# Substitutions in a nanobody directed at an actinomycete carrier protein

The target is a carrier domain-containing protein from Actinomycetes: MHLPTLEVSVDRLMAVSRISVFDPDTPLTTSGVDSLDLMEWVYDMQEQYPDLGVDETIVESIDDTVTFRAVHQQLLAVHSTVAVAPAAGGK

The starting binder is a 117-residue nanobody: QLQLVESGGGLVQAGGSMRLSCAASGSISNKIMGWHRQAPGKQRELVAAIFGGLTIYDDSVKGRFTISRDNTKNTVYLQMNSLKVEDTAVYYCARIVGGRNDEANYWGQGTQVTVSS

Structure prediction before any mutation:
Amino acid sequence: MHLPTLEVSVDRLMAVSRISVFDPDTPLTTSGVDSLDLMEWVYDMQEQYPDLGVDETIVESIDDTVTFRAVHQQLLAVHSTVAVAPAAGGK
Amino acid sequence: QLQLVESGGGLVQAGGSMRLSCAASGSISNKIMGWHRQAPGKQRELVAAIFGGLTIYDDSVKGRFTISRDNTKNTVYLQMNSLKVEDTAVYYCARIVGGRNDEANYWGQGTQVTVSS
């Protein structure tokens, strides 16, 4: 299994949102990426990296301080807790 | 081939409430689902979308409409409260398809919602 780099995650976000300039270190709310774009990005990442265990919780709490780098780090943290089949009583 | 069938539309007075249902012929788990509407003479527009526990709403319906789903019944719902005459439209259920082709949504047949003053 191969994990996405930040560059790959950014490239895929730019493709679904159809933007040509994106800085992963500024707040997402200023970037021109909307909530549907983020939904589509999570869906696309699940298709491309099915073994990561990614779900929508990595984008649930986007506020004016959250950067895409932080979202990407959360994606990798989901995989790093690995064990990953959903626990009984969890999601 | 996913099939989507809307129900629950009809006539309602302003200030009233209505719930729409969208039955899918297959699994909607892990899919982006949504409701769009098309008023006479206007383009079809997104009203709400849901993916897992994440929901979004058009600004014109925030606080009044709630999208939800039941994955075990493969059904998406739109609860519409505090209805206004401007909410009158045909409402379409959609599976929203991401990736590189954002025009490839699957659509239901639509259900008419008419809000009278």

The target site is largely helical, with hydrophobic and aromatic residues (L36, M39, V42, Y43, V59) among acidic ones (D34, D37, E40, D55, E56). Numbering is sequential along each chain and follows no antibody scheme. All structures and binding outcomes described here are computed rather than measured. Each round ranks one binder substitution against the baseline, the best design so far.

## Round 1: I to L at position 32

Substituting I to L at position 32, in CDR1, is predicted to hurt binding. Isoleucine rests against target M39 and E40, whereas the leucine variant cannot be placed reliably. Since the two are isomers, shape probably matters here.

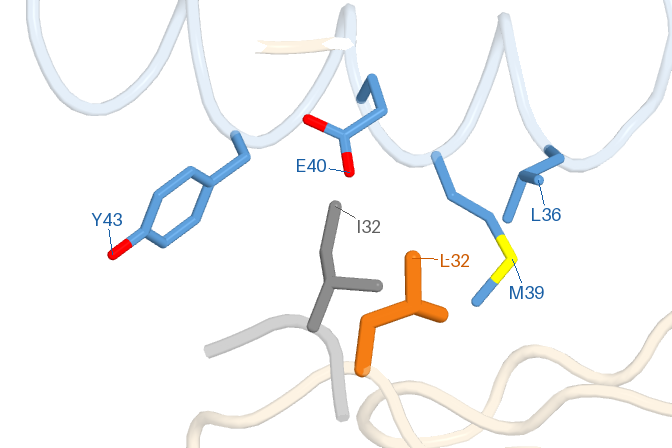
I to L at position 32, with the old side chain gray, the new one orange and target L36, M39, E40 and Y43 blue. In every panel, a dashed line is a polar contact in that particular model; the text goes by what most predictions agree on, which may be fewer bonds.

## Round 2: A to W at position 49

Once A to W is introduced at position 49, in CDR2, the nanobody is predicted to bind more weakly. Alanine lies against target M39, where an indole may not fit; the variant has no dependable pose.

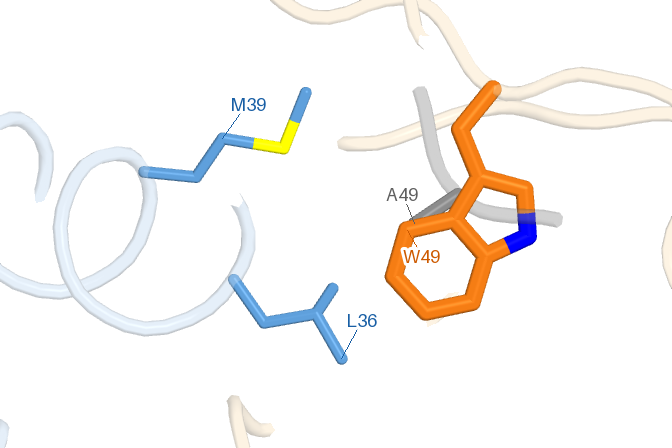
A to W at position 49, near target L36 and M39.

## Round 3: F to W at position 51

With F to W at position 51, in CDR2, the modelled interaction is undermined. Phenylalanine contacts target M39, V42 and Y43. The larger ring may fit this hydrophobic patch poorly, although its placement is uncertain.

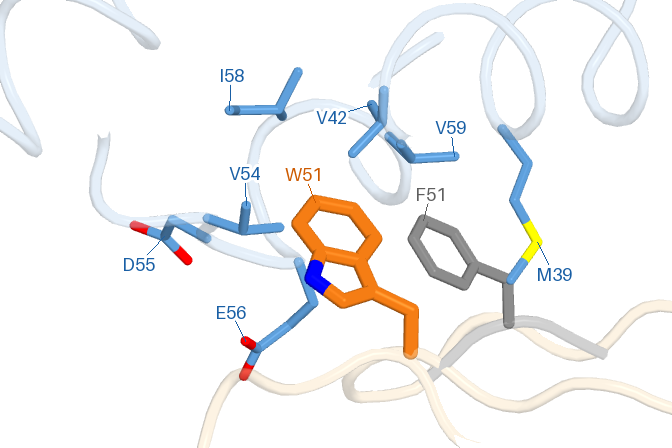
F to W at position 51, near target M39, V42 and E56.

## Round 4: N to Y at position 30

In CDR1, N to Y at position 30 hurts predicted binding. Asparagine only grazes target Y43 and the variant yields no trustworthy complex, so the contacts leave the loss unexplained.

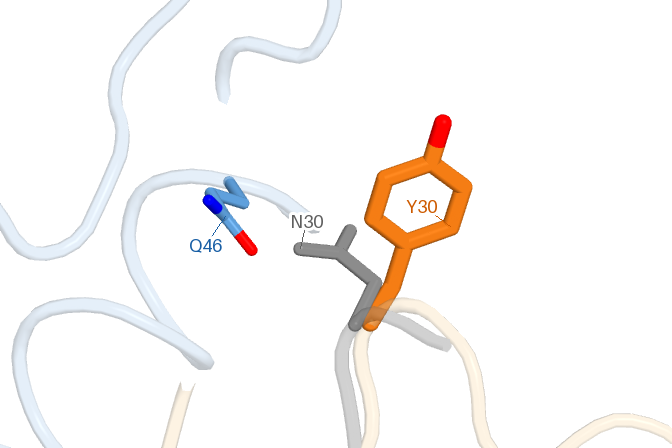
N to Y at position 30, overlaid on the earlier pose near target Q46.

## Round 5: A to L at position 49

Introducing A to L at position 49 gives a weaker predicted binder. Alanine's contact with target M39 gives way to an uncertain pose, as with tryptophan, suggesting little spare room.

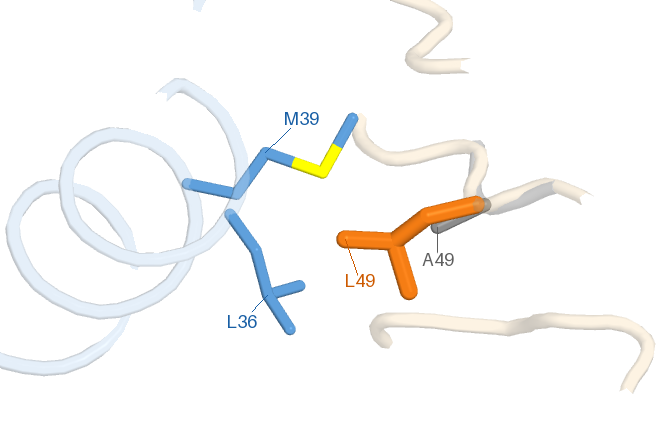
A to L at position 49, overlaid on the earlier pose near target L36 and M39.

## Round 6: D to R at position 102

Once D to R is made at position 102, in CDR3, the predicted interaction is strengthened, and this variant becomes the baseline. Neither residue contacts the target steadily, but reversing the charge may favor association with an acidic surface.

The pose also shifts. Binder N30 now lies against target D55 and hydrogen bonds with target E56. Binder I32 and A49 lose their packing against target E40 and M39, respectively, and binder G53 loses its backbone hydrogen bond to target E56.

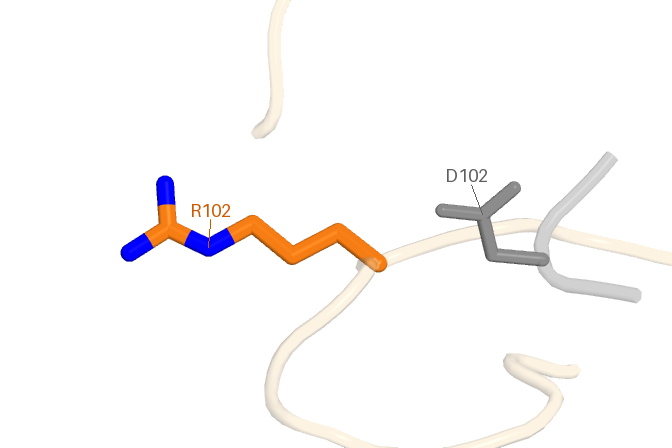
D to R at position 102, with the old binder overlaid on the new pose.

## Round 7: G to H at position 99

In CDR3, G to H at position 99 neither helps nor hurts predicted binding, so glycine stays. Glycine skims target L36 and E40, while histidine meets target E40 and E47 just as lightly.

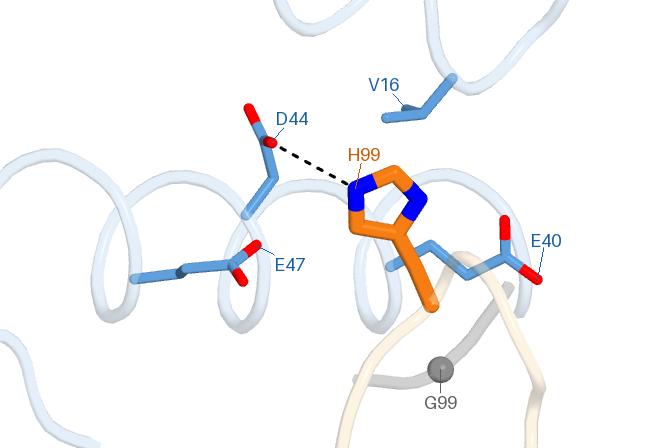
G to H at position 99, overlaid in the new pose near target E40 and E47.

## Round 8: G to S at position 98

With G to S at position 98, in CDR3, the nanobody becomes a tighter predicted binder, and serine is carried forward. Both residues merely brush target E40, so the contacts do not explain the gain. Serine may make the loop less flexible.

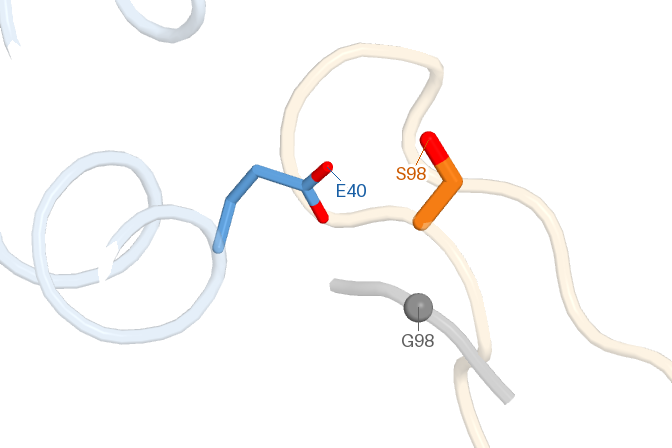
G to S at position 98, near target E40.

## Round 9: I to L at position 32

On this baseline, I to L at position 32 severely undermines the modelled interaction. Isoleucine contacts target M39 and Y43, and its backbone hydrogen bonds to that tyrosine. Leucine retains only the methionine contact, again implicating shape.

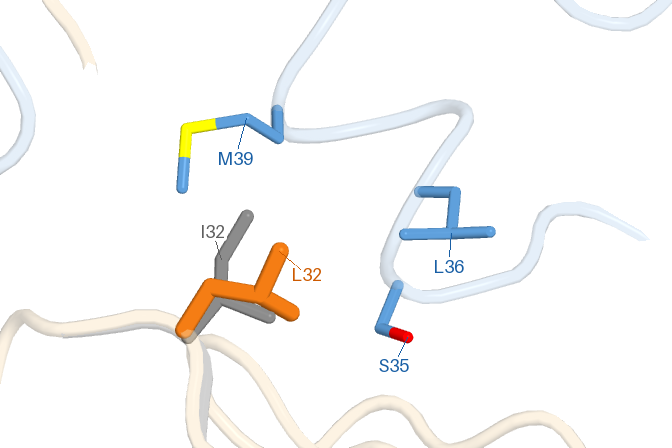
I to L at position 32, overlaid in the new pose near target S35, L36 and M39.

## Round 10: G to M at position 53

In CDR2, G to M at position 53 greatly hurts predicted binding. Glycine forms a backbone-to-backbone hydrogen bond with target V59, a close approach that a long side chain may obstruct. No reliable pose emerges for methionine.

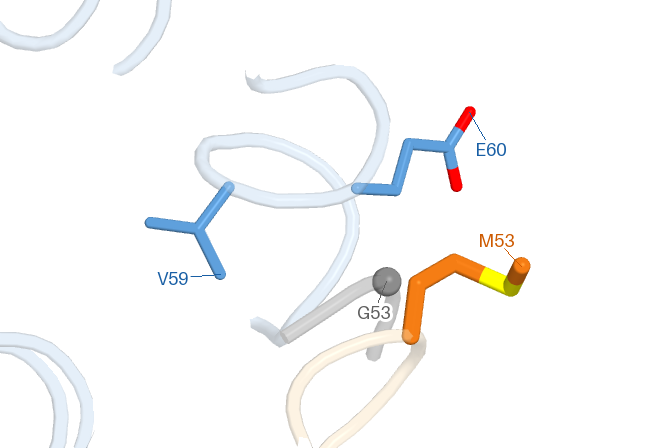
G to M at position 53, near target V59 and E60.

## Round 11: G to S at position 53

Once G to S is introduced at position 53, weaker binding is expected. Serine trades the backbone bond with target V59 for hydrogen bonds to target E56 and E60, and the pose shifts. Despite new packing elsewhere, binder N30 loses contacts with target D55 and E56, and binder I32 loses its bond to target Y43. The new bonds apparently do not compensate.

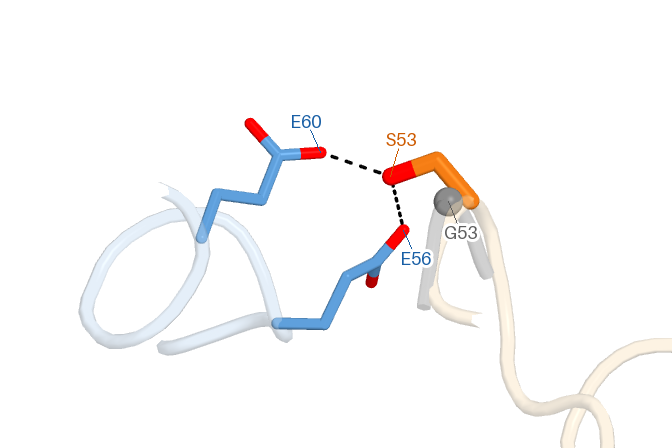
G to S at position 53, overlaid in the new pose near target E56 and E60.

## Round 12: G to Y at position 53

With G to Y at position 53, the computed interaction is sharply undermined. The pose becomes uncertain, plausibly because a ring cannot fit where the glycine backbone meets target V59.

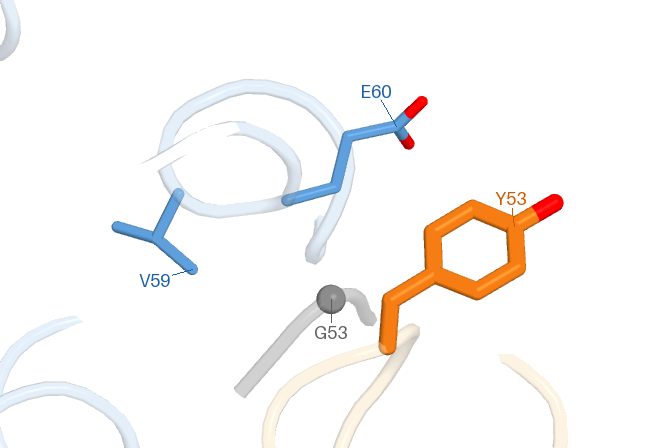
G to Y at position 53, near target V59 and E60.

## Round 13: I to V at position 32

Substituting I to V at position 32 hurts predicted binding. Valine, one carbon smaller, keeps target M39 but loses target Y43. Binder V97 gains a backbone bond to that tyrosine, while binder L54 loses target I62. Isoleucine's length thus seems to matter alongside its branching.

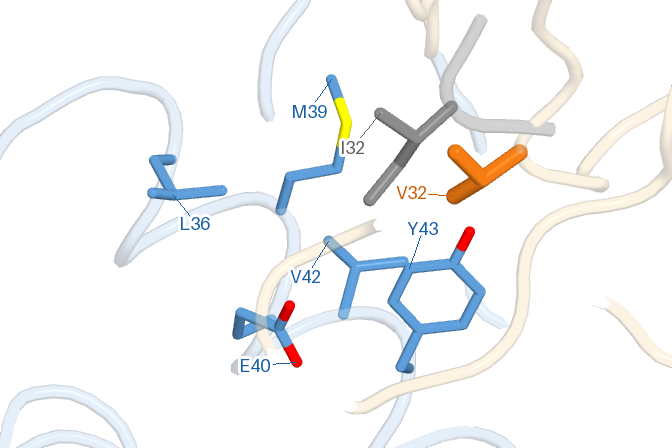
I to V at position 32, near target M39 and Y43.

## Round 14: G to N at position 53

Introducing G to N at position 53 gives a far weaker predicted binder, with no dependable pose. Asparagine often substitutes for glycine in turns, so the loss suggests crowding near target V59.

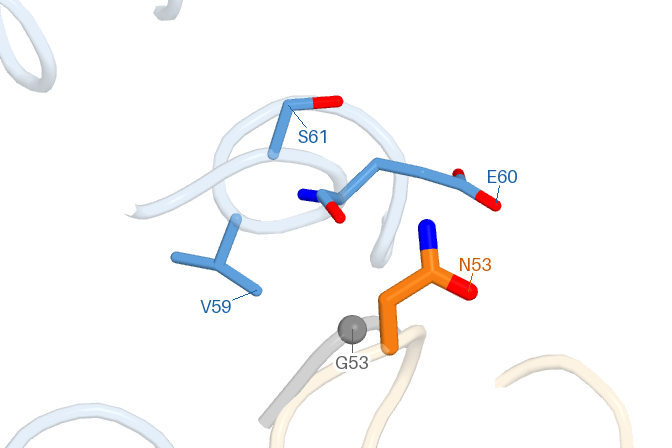
G to N at position 53, overlaid on the earlier pose near target V59, E60 and S61.

## Round 15: F to I at position 51

Once F to I is made at position 51, the predicted interaction is undermined. Phenylalanine spans target M39, V42, E56 and V59; isoleucine reaches only target M39 and Y43. The pose shifts, and binder N30 exchanges contacts with target D55 and E56 for a bond to target Y43. Hydrophobicity alone appears insufficient.

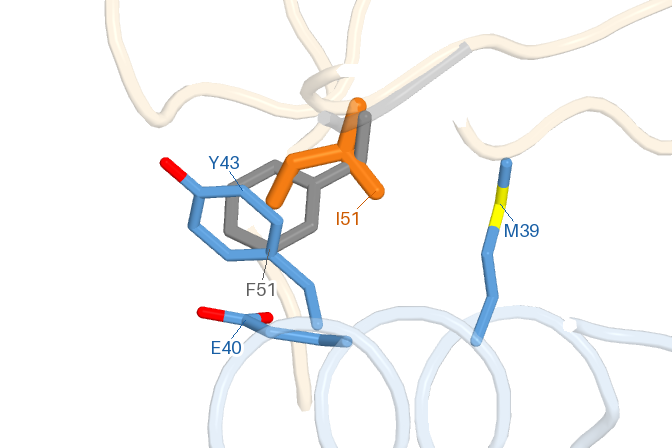
F to I at position 51, overlaid in the new pose near target M39, E40 and Y43.

## Round 16: N to H at position 30

Substituting N to H at position 30 is computed to hurt binding. Histidine still contacts target D55 and hydrogen bonds to target E56, but lacks asparagine's bond to that glutamate's backbone. Binder N71 also loses its bond to the same glutamate, suggesting a disturbed polar network.

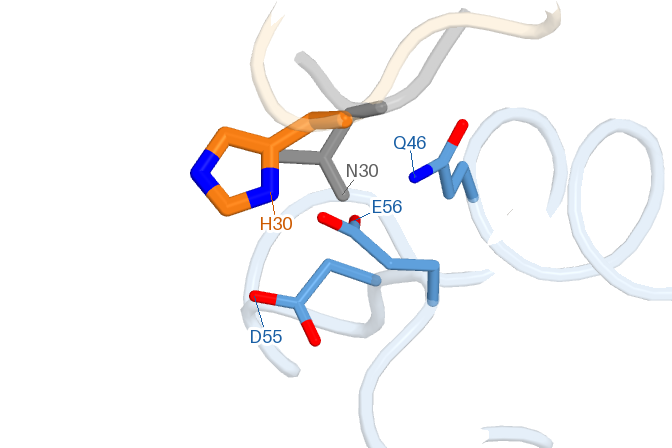
N to H at position 30, near target Q46, D55 and E56.

## Round 17: V to M at position 97

With V to M at position 97, in CDR3, predicted binding is neither tighter nor weaker, and valine stays. Both side chains make only glancing contact with target Y43.

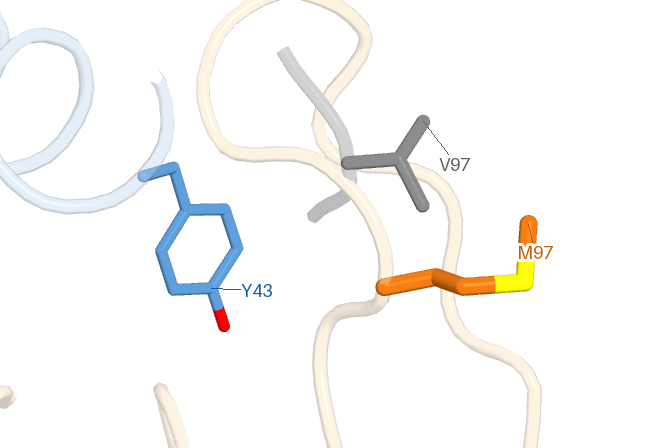
V to M at position 97, near target Y43.

## Round 18: I to W at position 56

Once I to W is made at position 56, in CDR2, the modelled interaction is greatly strengthened, giving a new baseline. Isoleucine touches target S35, L36 and M39. Tryptophan keeps target L36 and adds a hydrogen bond to target D34. Its broad ring and NH donor probably suit this pairing of leucine and aspartate.

Elsewhere, binder L46 and A49 gain packing against target L36 and M39, respectively, while binder L54 and R100 lose theirs against target S35 and E40.

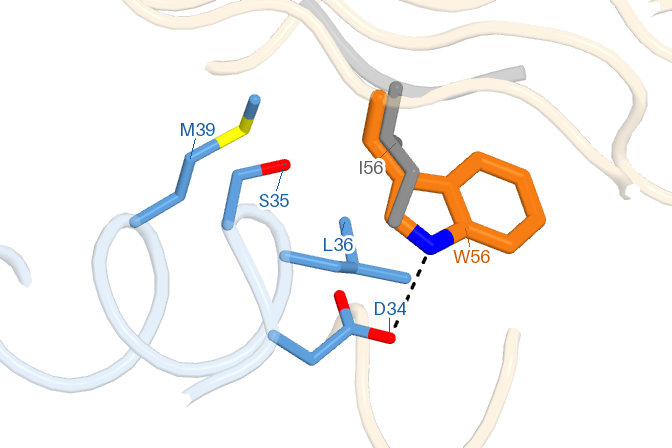
I to W at position 56, near target D34, S35, L36 and M39.

## Round 19: F to I at position 51

On this baseline, F to I at position 51 hurts predicted binding. Isoleucine keeps target M39 and E56 but loses target V42 and V59. Binder N30 and I32 also part from target Q46 and Y43, respectively, so the phenyl ring may help seat CDR1.

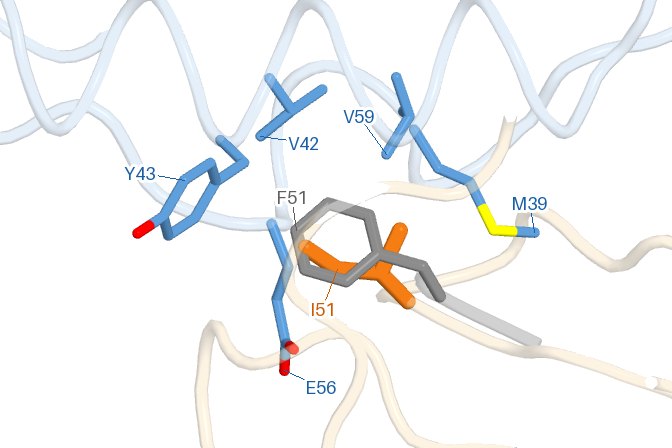
F to I at position 51, near target M39, V42, E56 and V59.

## The resulting design and the target's preferences

The best design combines D to R at position 102, G to S at position 98 and I to W at position 56. It ranks far above the start in predicted binding, with a confidently modelled interface.

Its sequence is: QLQLVESGGGLVQAGGSMRLSCAASGSISNKIMGWHRQAPGKQRELVAAIFGGLTWYDDSVKGRFTISRDNTKNTVYLQMNSLKVEDTAVYYCARIVSGRNREANYWGQGTQVTVSS

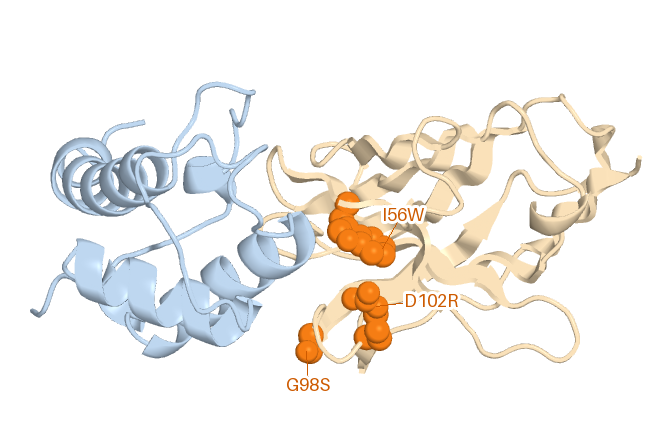
The final complex, with the target pale blue, the binder pale orange and the substituted side chains as orange spheres.

The predictions favor a closely fitted hydrophobic core around target M39, formed by binder I32, A49, F51 and L54. Among the residues compared, position 32 prefers isoleucine, position 49 a small side chain and position 51 a phenyl ring. Glycine at position 53 pairs with the backbone of target V59, and tryptophan at position 56 offers both packing and a hydrogen bond.

Around this core, the models favor polar and basic partners for the target's acids. Binder N30, R69 and N71 engage target E56, while binder S98, G99 and R100 hydrogen bond to target E40 in the final complex. Binder R100 also forms a salt bridge with target D37, though it lies near the like charge of target R18. Arginine is preferred over aspartate at position 102 even without steady contact.

The predictions disfavor added bulk at position 49, replacing glycine at 53, reshaping 32 or 51, and aromatic rings at 30. Positions 97 and 99 each tolerate the one substitution examined, without predicted benefit.